Engineer: Which surface of the target does the binder cover?

Analyst: Mostly one helix, along with a neighbouring strand and loop, on a Roadblock/LAMTOR2 domain-containing protein from Myxococcia. The patch mixes nonpolar side chains with polar and positively charged ones. All structures and outcomes here are computed predictions rather than laboratory measurements.

Engineer: The target sequence is: MNSTARSPIRVTPLPRPGRRVAERRKQRSKGTGDAIELALSAAAQGSDLDVVLIADDYGMLVASSSTDLDLEMLAAITPIVSRGRAKATIKRNGEHRDLSVKSIKVLGETLHVAALGGQPSTRALGVMRSVTAARRILG

The starting design, a three-helix minibinder of 90 residues, is: SSEAAELAEMQLEGAEELMRLFKEGGSSVSKKTLKLAKAQYKATKDYAKNALKNAENSPDKEQGKKDIKILKKVIKKFDKLIEEVQKLIN

Backbone model:
């Protein structure tokens, strides 16, 4: 097990490639990342949803509304759900929550907008609001 | 250019489905939700209007003509959806 490989102990004269790349990614997308996550949070709050998230076609989390939920599993299944019925039911802690997914193309890339919880109409509205925000902010 | 028209059509389909859900839900759909939907329909109409401007200025004239036709139809249908959601609010 590689337990300490992430340590920043190697503060060398040359910047670590991963560290510098991470700083450029943060700086390049900081305004965009904040804007999209605020918009997703507004959509989730307005529609009383557990969470709204955006995942890429590989199932990697791109952005989400504010949440305590662990989103890695939801992001990973989102492309699969989108290719099937675009709807799924998720069981968590004895409760069932519905997931709705809509896929969009942004600058030639496929992104999947997923919303969890709420009622069918409020979840559909939350997805619609989030798609609009994603196209505006990420496009 | 055609990505914007395609998105506008997808959003119109979603808006029409959402309207059907509102009508099925009747009084169980809150006025808060209806007002947010109206605002969202307006925002999506504005997106389509901006896409229309871009299509009118497209260097690809044949694709531009196709997108203009789609976007004008989408905008007109959103106008009707906005009127319909307002009736549900009232």
């Amino acid at each position: 097990m590689n337990s300490t490989a992430r340590s920043p102990i190697r503060v060398t004269p040359l910047p670590r490639p991963g560290r510098r790349v991470a700083e450029r990614r943060k700086q390049r997308s900081k305004g965009t990342g904040d804007a999209i996550e605020l918009a997703l949070s507004a959509a989730a709050q307005g529609s009383d949803l557990d969470v709204v998230l955006i995942a890429d076609d590989y199932g990697m989390l791109v952005a989400s509304s504010s949440t305590d939920l662990d989103l890695e599993m939801l992001a990973a299944i989102t492309p699969i759900v989108s290719r099937g019925r675009a709807k799924a039911t998720i069981k968590r802690n004895g409760e069932h929550r519905d997931l709705s997914v809509k896929s969009i193309k942004v600058l030639g890339e496929t992104l999947h907008v997923a919303a969890l919880g709420g009622q069918p109409s409020t979840r559909a509205l939350g997805v619609m609001r989030s798609v609009t925000a994603a196209r505006r902010i990420l496009g | 250019s055609s990505e914007a028209a395609e998105l506008a059509e997808m959003q119109l389909e979603g808006a029409e489905e959402l309207m059907r859900l509102f009508k099925e839900g009747g009084s169980s759909v809150s006025k808060k939700t209806l007002k947010l939907a109206k605002a969202q329909y307006k925002a999506t109409k504005d997106y389509a209007k901006n896409a229309l401007k871009n299509a009118e200025n497209s260097p690809d004239k044949e694709q531009g003509k196709k997108d203009i036709k789609i976007l004008k139809k989408v905008i007109k249908k959103f106008d009707k959806l906005i009127e319909e959601v307002q009736k549900l609010i009232n």

How does the first step, p.Leu36Phe/p.Phe78Leu, fare?

Analyst: It ranks far worse than the start, which remains the current lead. Binder Leu36, on helix 2, rests against target Gly46, while Phe78, on helix 3, has no stable contact with the target. The variant cannot be placed reliably. A ring might crowd Gly46, or the helix 3 change might disturb the fold, but the two cannot be separated.

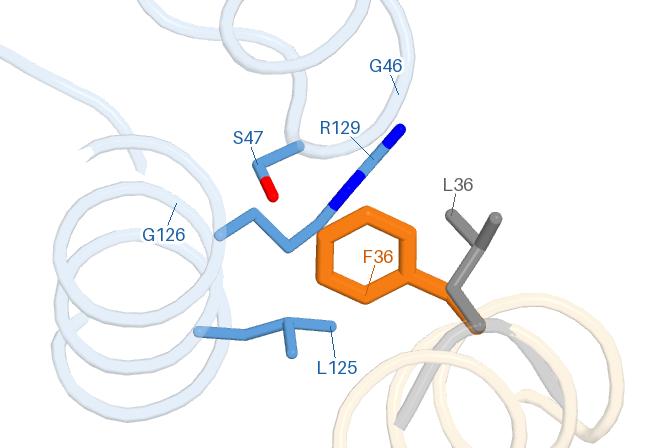
The p.Leu36Phe change is overlaid on the earlier pose, with the old side chain gray, the new one orange, and target residues including Gly46, Leu125 and Arg129 blue. These views use one predicted model apiece and draw its polar contacts as dashes; only those that persist from model to model count as bonds in the text.

Engineer: What about p.Leu7Gly, on helix 1?

Analyst: The ranking is essentially unchanged, so the start stays. Leu7 lies against target Ile104 and Arg135, whereas glycine only grazes Arg135. Binder Glu3 picks up contacts with target Val106 and Leu107 but loses its salt bridge to Arg135, and hydrogen bonds from binder Gln11 and Tyr47 also go. Gains and losses may cancel.

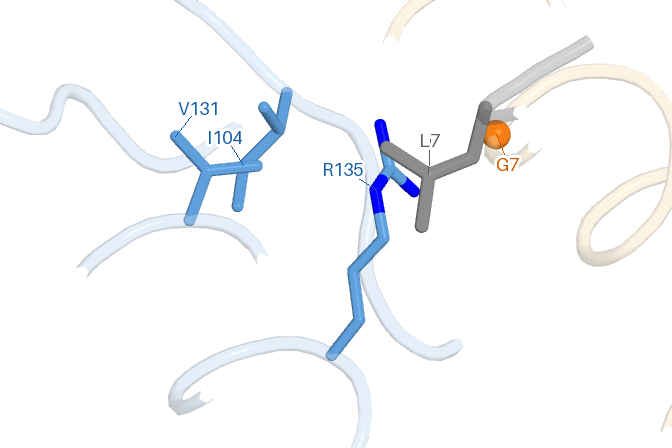
The p.Leu7Gly change is shown with target Ile104, Val131 and Arg135.

Engineer: And p.Leu18Lys, further along that helix?

Analyst: It underperforms badly in silico. Leu18 sits against target Ser121 and Leu125, and with lysine no dependable binding arrangement emerges. Burying a charge on this largely nonpolar patch is probably costly.

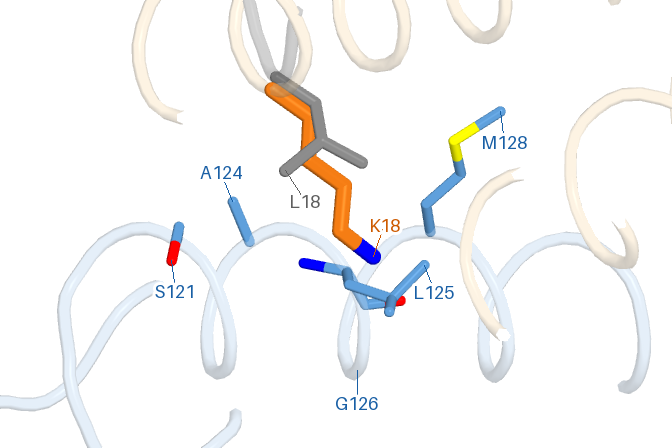
The p.Leu18Lys change is overlaid on the earlier pose near target Ser121, Ala124, Leu125 and Met128.

Engineer: What does p.Glu3Lys do?

Analyst: It ranks far worse. Near the beginning of helix 1, Glu3 hydrogen-bonds to the backbone of target Gly108 and forms a salt bridge with Arg135. The variant's placement is uncertain, plausibly because lysine's side chain cannot accept a hydrogen bond and would repel the arginine.

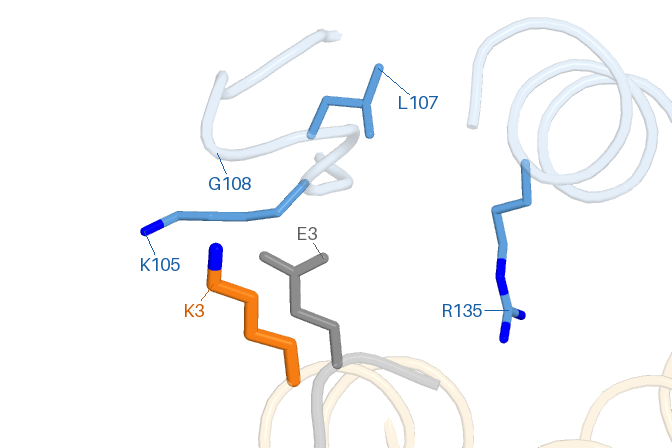
The p.Glu3Lys change appears with target Lys105, Leu107, Gly108 and Arg135.

Engineer: How about p.Gln11Asp, midway along helix 1?

Analyst: This ranks better and becomes the current lead. Gln11 touches target Met128 and Val131 and hydrogen-bonds to Thr132 and the Met128 backbone. Aspartate trades these for a salt bridge with Arg135. Binder Leu18 also reaches target Ala124, while Glu3 loses its bonds to Gly108 and Arg135, and binder Met10 leaves target Ile104. The new charge pair seems to outweigh those losses.

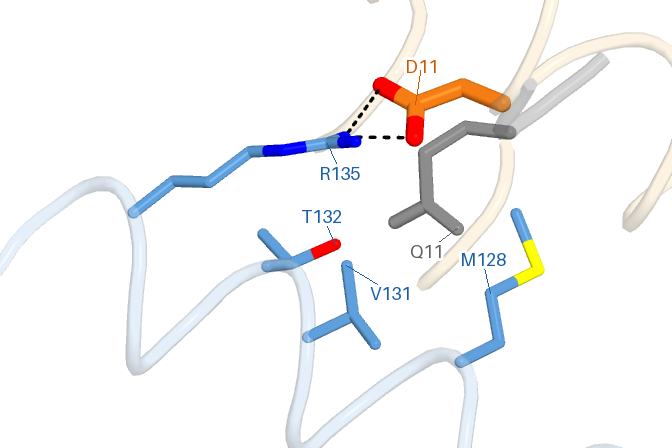
The p.Gln11Asp change is shown among target Met128, Val131, Thr132 and Arg135.

Engineer: With Asp11 in place, what comes of p.Thr44Asp/p.Lys65Glu?

Analyst: The pair underperforms the current lead in silico and is dropped. Thr44, on helix 2, packs against target Met128, but aspartate only skims Met128 and Thr132. Met128 also loses binder Ala15 and gains Leu18. Position 65, on helix 3, has no lasting target contact either way. A charge beside methionine may be unfavorable, though neither change is tested alone.

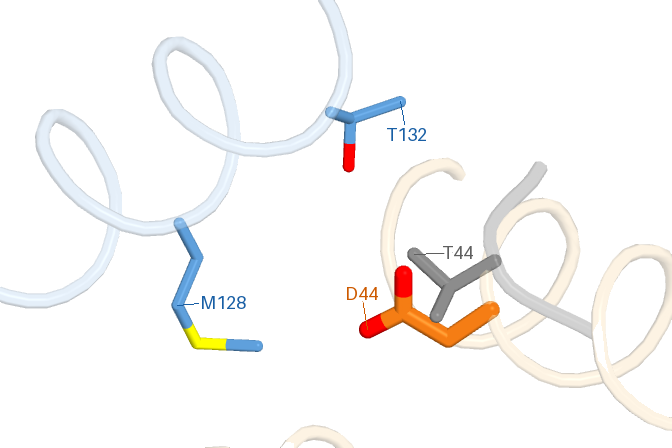
The p.Thr44Asp change is shown beside target Met128 and Thr132.

Engineer: What happens with p.Asp11Asn?

Analyst: It ranks far worse, so Asp11 stays. The salt bridge to target Arg135 becomes a hydrogen bond. Asparagine has nearly the same shape as aspartate but is neutral, which suggests that the charge matters.

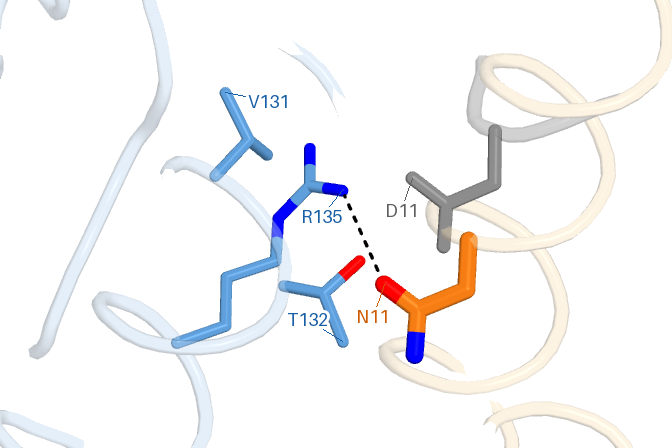
The p.Asp11Asn change appears with target Val131, Thr132 and Arg135.

Engineer: And p.Leu36Val, on helix 2?

Analyst: That step underperforms by a wide margin in silico. Leucine meets target Gly46, while valine lies against Leu125 and Arg129 instead. Valine branches close to the backbone and suits helices less well, which may contribute, but the contacts alone do not explain so large a drop.

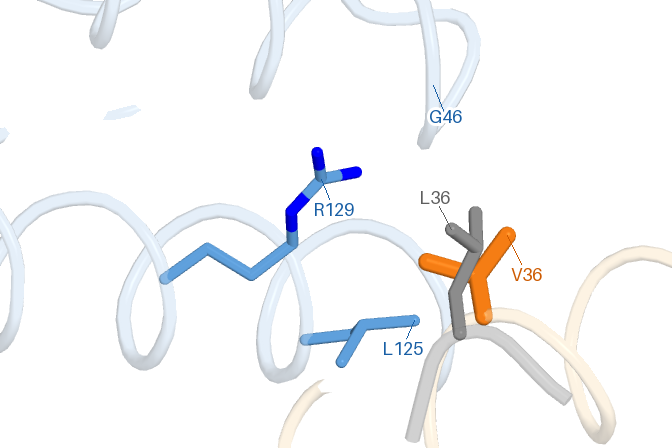
The p.Leu36Val change is shown with target Gly46, Leu125 and Arg129.

Engineer: One turn along, how does p.Gln40Ile rank?

Analyst: Far worse. Gln40 lies across target Leu125, Met128 and Arg129, and its amide hydrogen-bonds to Thr132. Isoleucine yields no trustworthy pose, perhaps because it has neither the reach nor the polar tip.

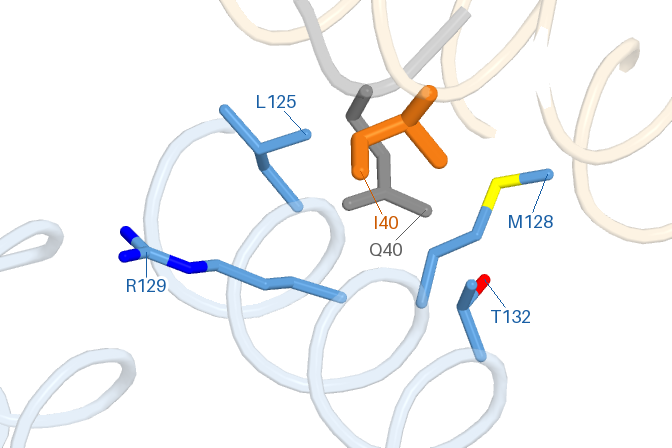
The p.Gln40Ile change is shown among target Leu125, Met128, Arg129 and Thr132.

Engineer: And p.Gln40Asp?

Analyst: It also ranks far worse, and the binder's position is unresolved. Aspartate is polar, but it is shorter and charged, so it probably cannot reproduce glutamine's packing while reaching target Thr132.

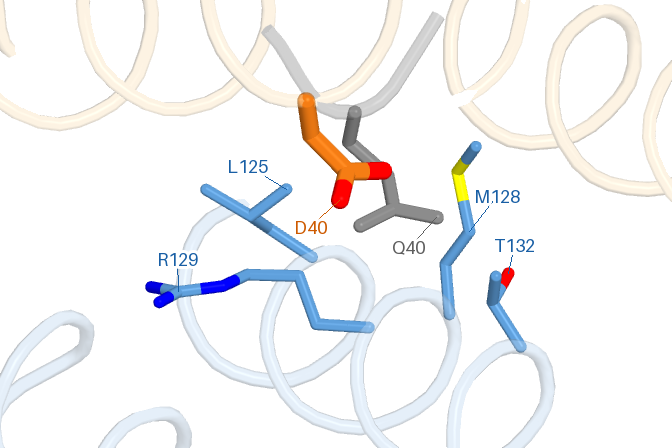
The p.Gln40Asp change appears with target Leu125, Met128, Arg129 and Thr132.

Engineer: Back on helix 1, what about p.Leu18Phe?

Analyst: In silico, it underperforms heavily. In the current lead, Leu18 nestles against target Ala124 and Leu125, and the phenylalanine variant has no reliable placement. Taken with the lysine result, this suggests the site is selective about shape as well as nonpolar character.

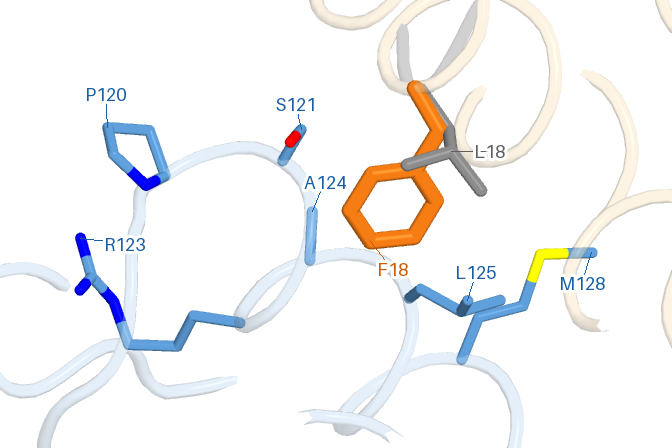
The p.Leu18Phe change is overlaid on the earlier pose near target Ser121, Ala124, Leu125 and Met128.

Engineer: What does p.Met10Ser/p.Phe22Ile do on that helix?

Analyst: It outperforms the current lead in silico, and both changes carry forward. Met10 only brushes target Lys102 and Ser103, whereas serine hydrogen-bonds to Lys102 through both backbone and side chain. Ile22 touches target Ser121 more lightly than Phe22 does. Binder Leu18 gains packing on target Met128 and Gln40 bonds to its backbone, while binder Leu36 and Ala37 loosen from Gly46 and Leu125. The Lys102 bonds may help, but neither change can take the credit alone.

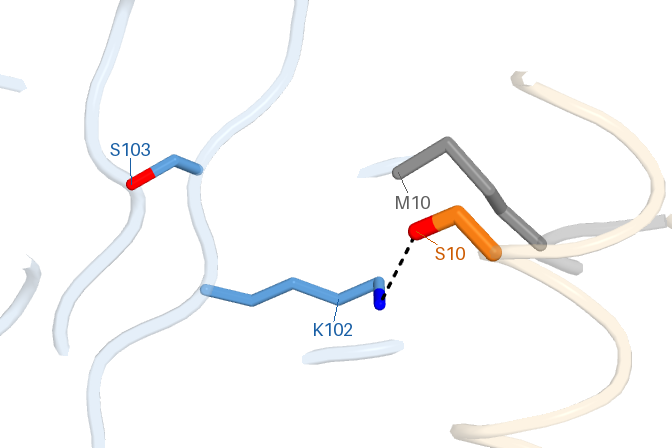
The p.Met10Ser change is shown beside target Lys102 and Ser103.

Engineer: From there, how does p.Gln40Tyr fare?

Analyst: It ranks far worse. Tyrosine keeps the packing on target Leu125, Met128 and Arg129 but lacks the hydrogen bonds to Thr132 and the Met128 backbone. Binder Ala15 and Leu18 also lose Met128, and Ser10 loses its backbone bond to Lys102. Packing at position 40 is apparently not enough, and the ring may shift helix 1.

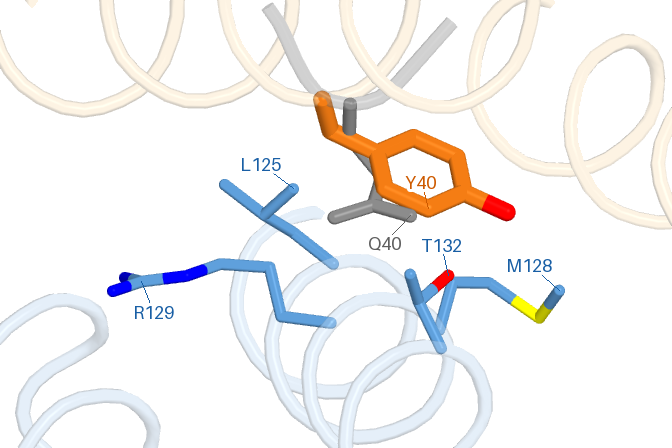
The p.Gln40Tyr change is shown with target Leu125, Met128, Arg129 and Thr132.

Engineer: And p.Lys32Ile, early in helix 2?

Analyst: The variant underperforms sharply in silico. Lys32 makes only glancing contact with target Gly46, and isoleucine makes none that persists. That small difference does not account for the result.

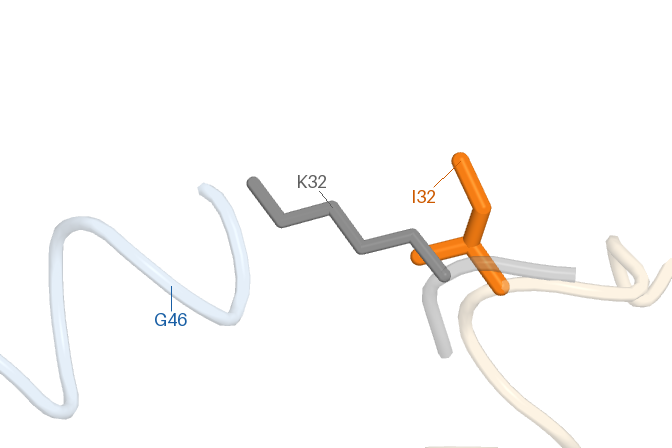
The p.Lys32Ile change is shown near target Gly46.

Engineer: What comes of p.Leu7Glu/p.Ser10Gln?

Analyst: It ranks about level with the current lead and is not kept. Leu7 grazes target Lys105 and Arg135, while glutamate packs against Arg135 without a salt bridge. Gln10 gives up serine's hydrogen bonds and merely brushes Lys102 and Arg135. One change may offset the other.

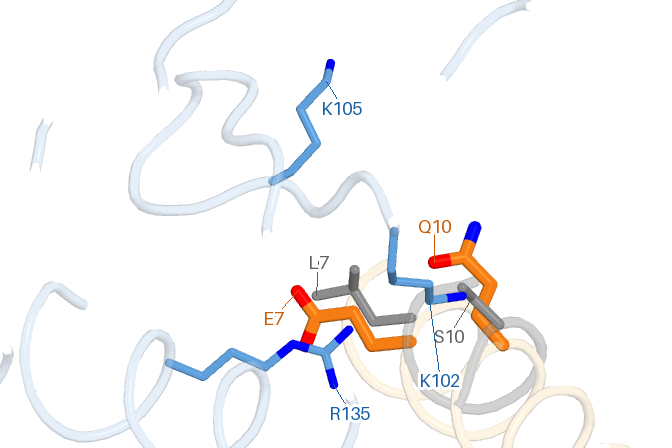
The p.Leu7Glu/p.Ser10Gln changes appear with target Lys102, Lys105 and Arg135.

Engineer: How does p.Leu7Gly do on the current lead?

Analyst: Here it ranks better and is carried forward. Leucine's light contacts with target Lys105 and Arg135 shrink to a faint one with Arg135. However, binder Glu3 gains packing on target Val106 and hydrogen bonds to the Leu107 and Gly108 backbone, so removing bulk may let it settle against the loop. Unlike in the starting design, Leu7 has little packing to give up and Glu3 has no salt bridge to lose, which could explain the different outcome.

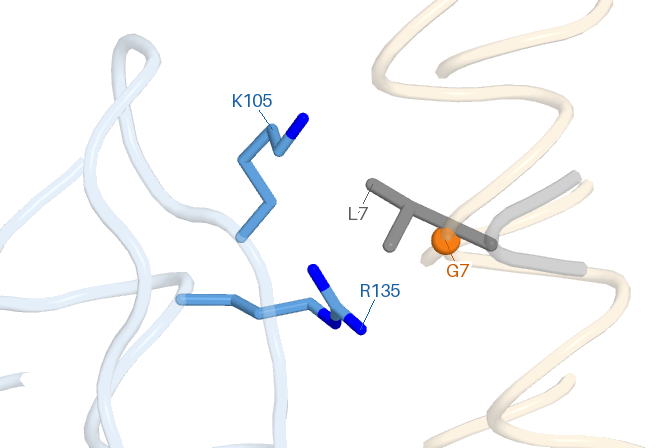
The p.Leu7Gly change is shown with target Lys105 and Arg135.

Engineer: What about p.Asp11Trp/p.Ala37Leu?

Analyst: That pair ranks far worse, with no convincing placement on the target. Tryptophan cannot form Asp11's salt bridge to target Arg135, and leucine adds bulk on helix 2 where Ala37 just reaches target Leu125. Either or both could be responsible.

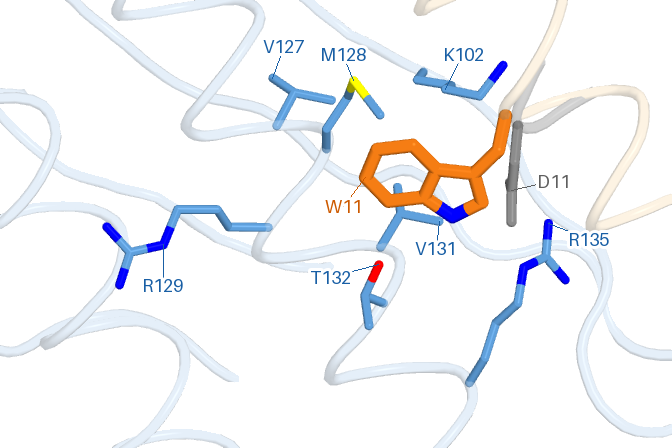
The p.Asp11Trp change is overlaid on the earlier pose near target Met128, Val131, Thr132 and Arg135.

Engineer: And p.Leu36Ser?

Analyst: The ranking hardly moves, so Leu36 stays. In this lead, leucine only skims target Gly46, Leu125 and Arg129, and serine substitutes a hydrogen bond to Arg129. It looks like an even exchange.

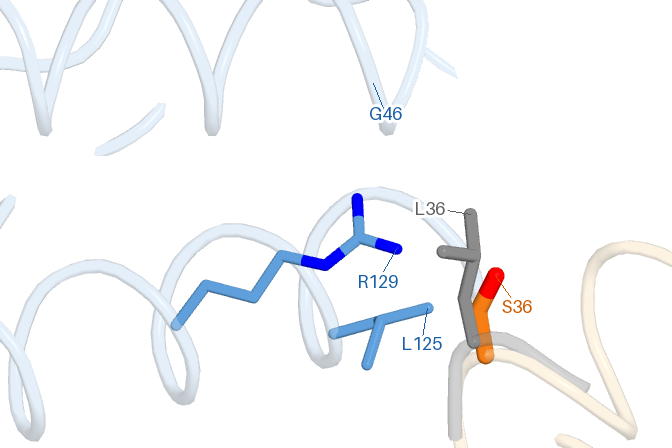
The p.Leu36Ser change appears with target Gly46, Leu125 and Arg129.

Engineer: Which design comes out best overall?

Analyst: The one carrying p.Leu7Gly/p.Met10Ser/p.Gln11Asp/p.Phe22Ile. It ranks far better than the start, and its interface is predicted with confidence. Its sequence is: SSEAAEGAESDLEGAEELMRLIKEGGSSVSKKTLKLAKAQYKATKDYAKNALKNAENSPDKEQGKKDIKILKKVIKKFDKLIEEVQKLIN

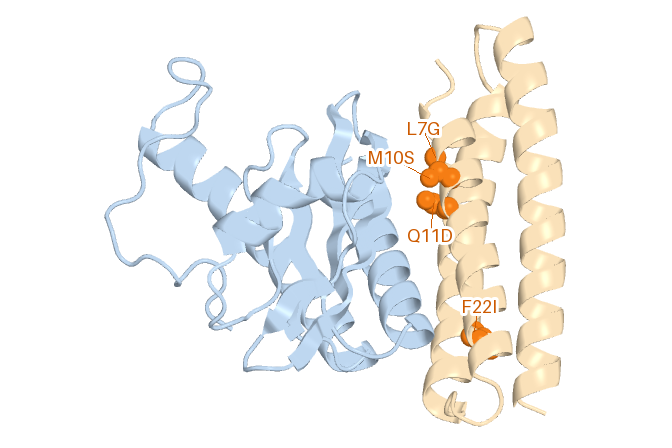
The whole final complex shows the target in pale blue and the binder in pale orange, with orange spheres for side chains that differ from the start.

Engineer: So what does this target want from a binder?

Analyst: The predictions favor closely fitted packing around target Leu125 and Met128, bordered by polar contacts. On binder helix 1, that means a negatively charged Asp11 facing Arg135, leucine at 18 on the nonpolar patch, Ala15 against Met128, and Leu21 against Pro120 and Ser121. Glu3 bonds to the target loop's backbone, apparently helped in this design by glycine at 7. Ser10 bonds to target Lys102, though its benefit is seen only together with Ile22.

On helix 2, they favor glutamine at 40, which both packs and hydrogen-bonds to target Thr132. Binder Tyr41, Thr44 and Tyr47 add contacts with Met128, Thr132 and Arg135, respectively. Position 36 accepts leucine or, in the best design, serine.

They disfavor lysine at 3, loss of the charge at 11, lysine or phenylalanine at 18, and isoleucine, aspartate or tyrosine at 40. Valine at 36 and isoleucine at 32 are also predicted to be poor choices, for reasons the contacts leave open.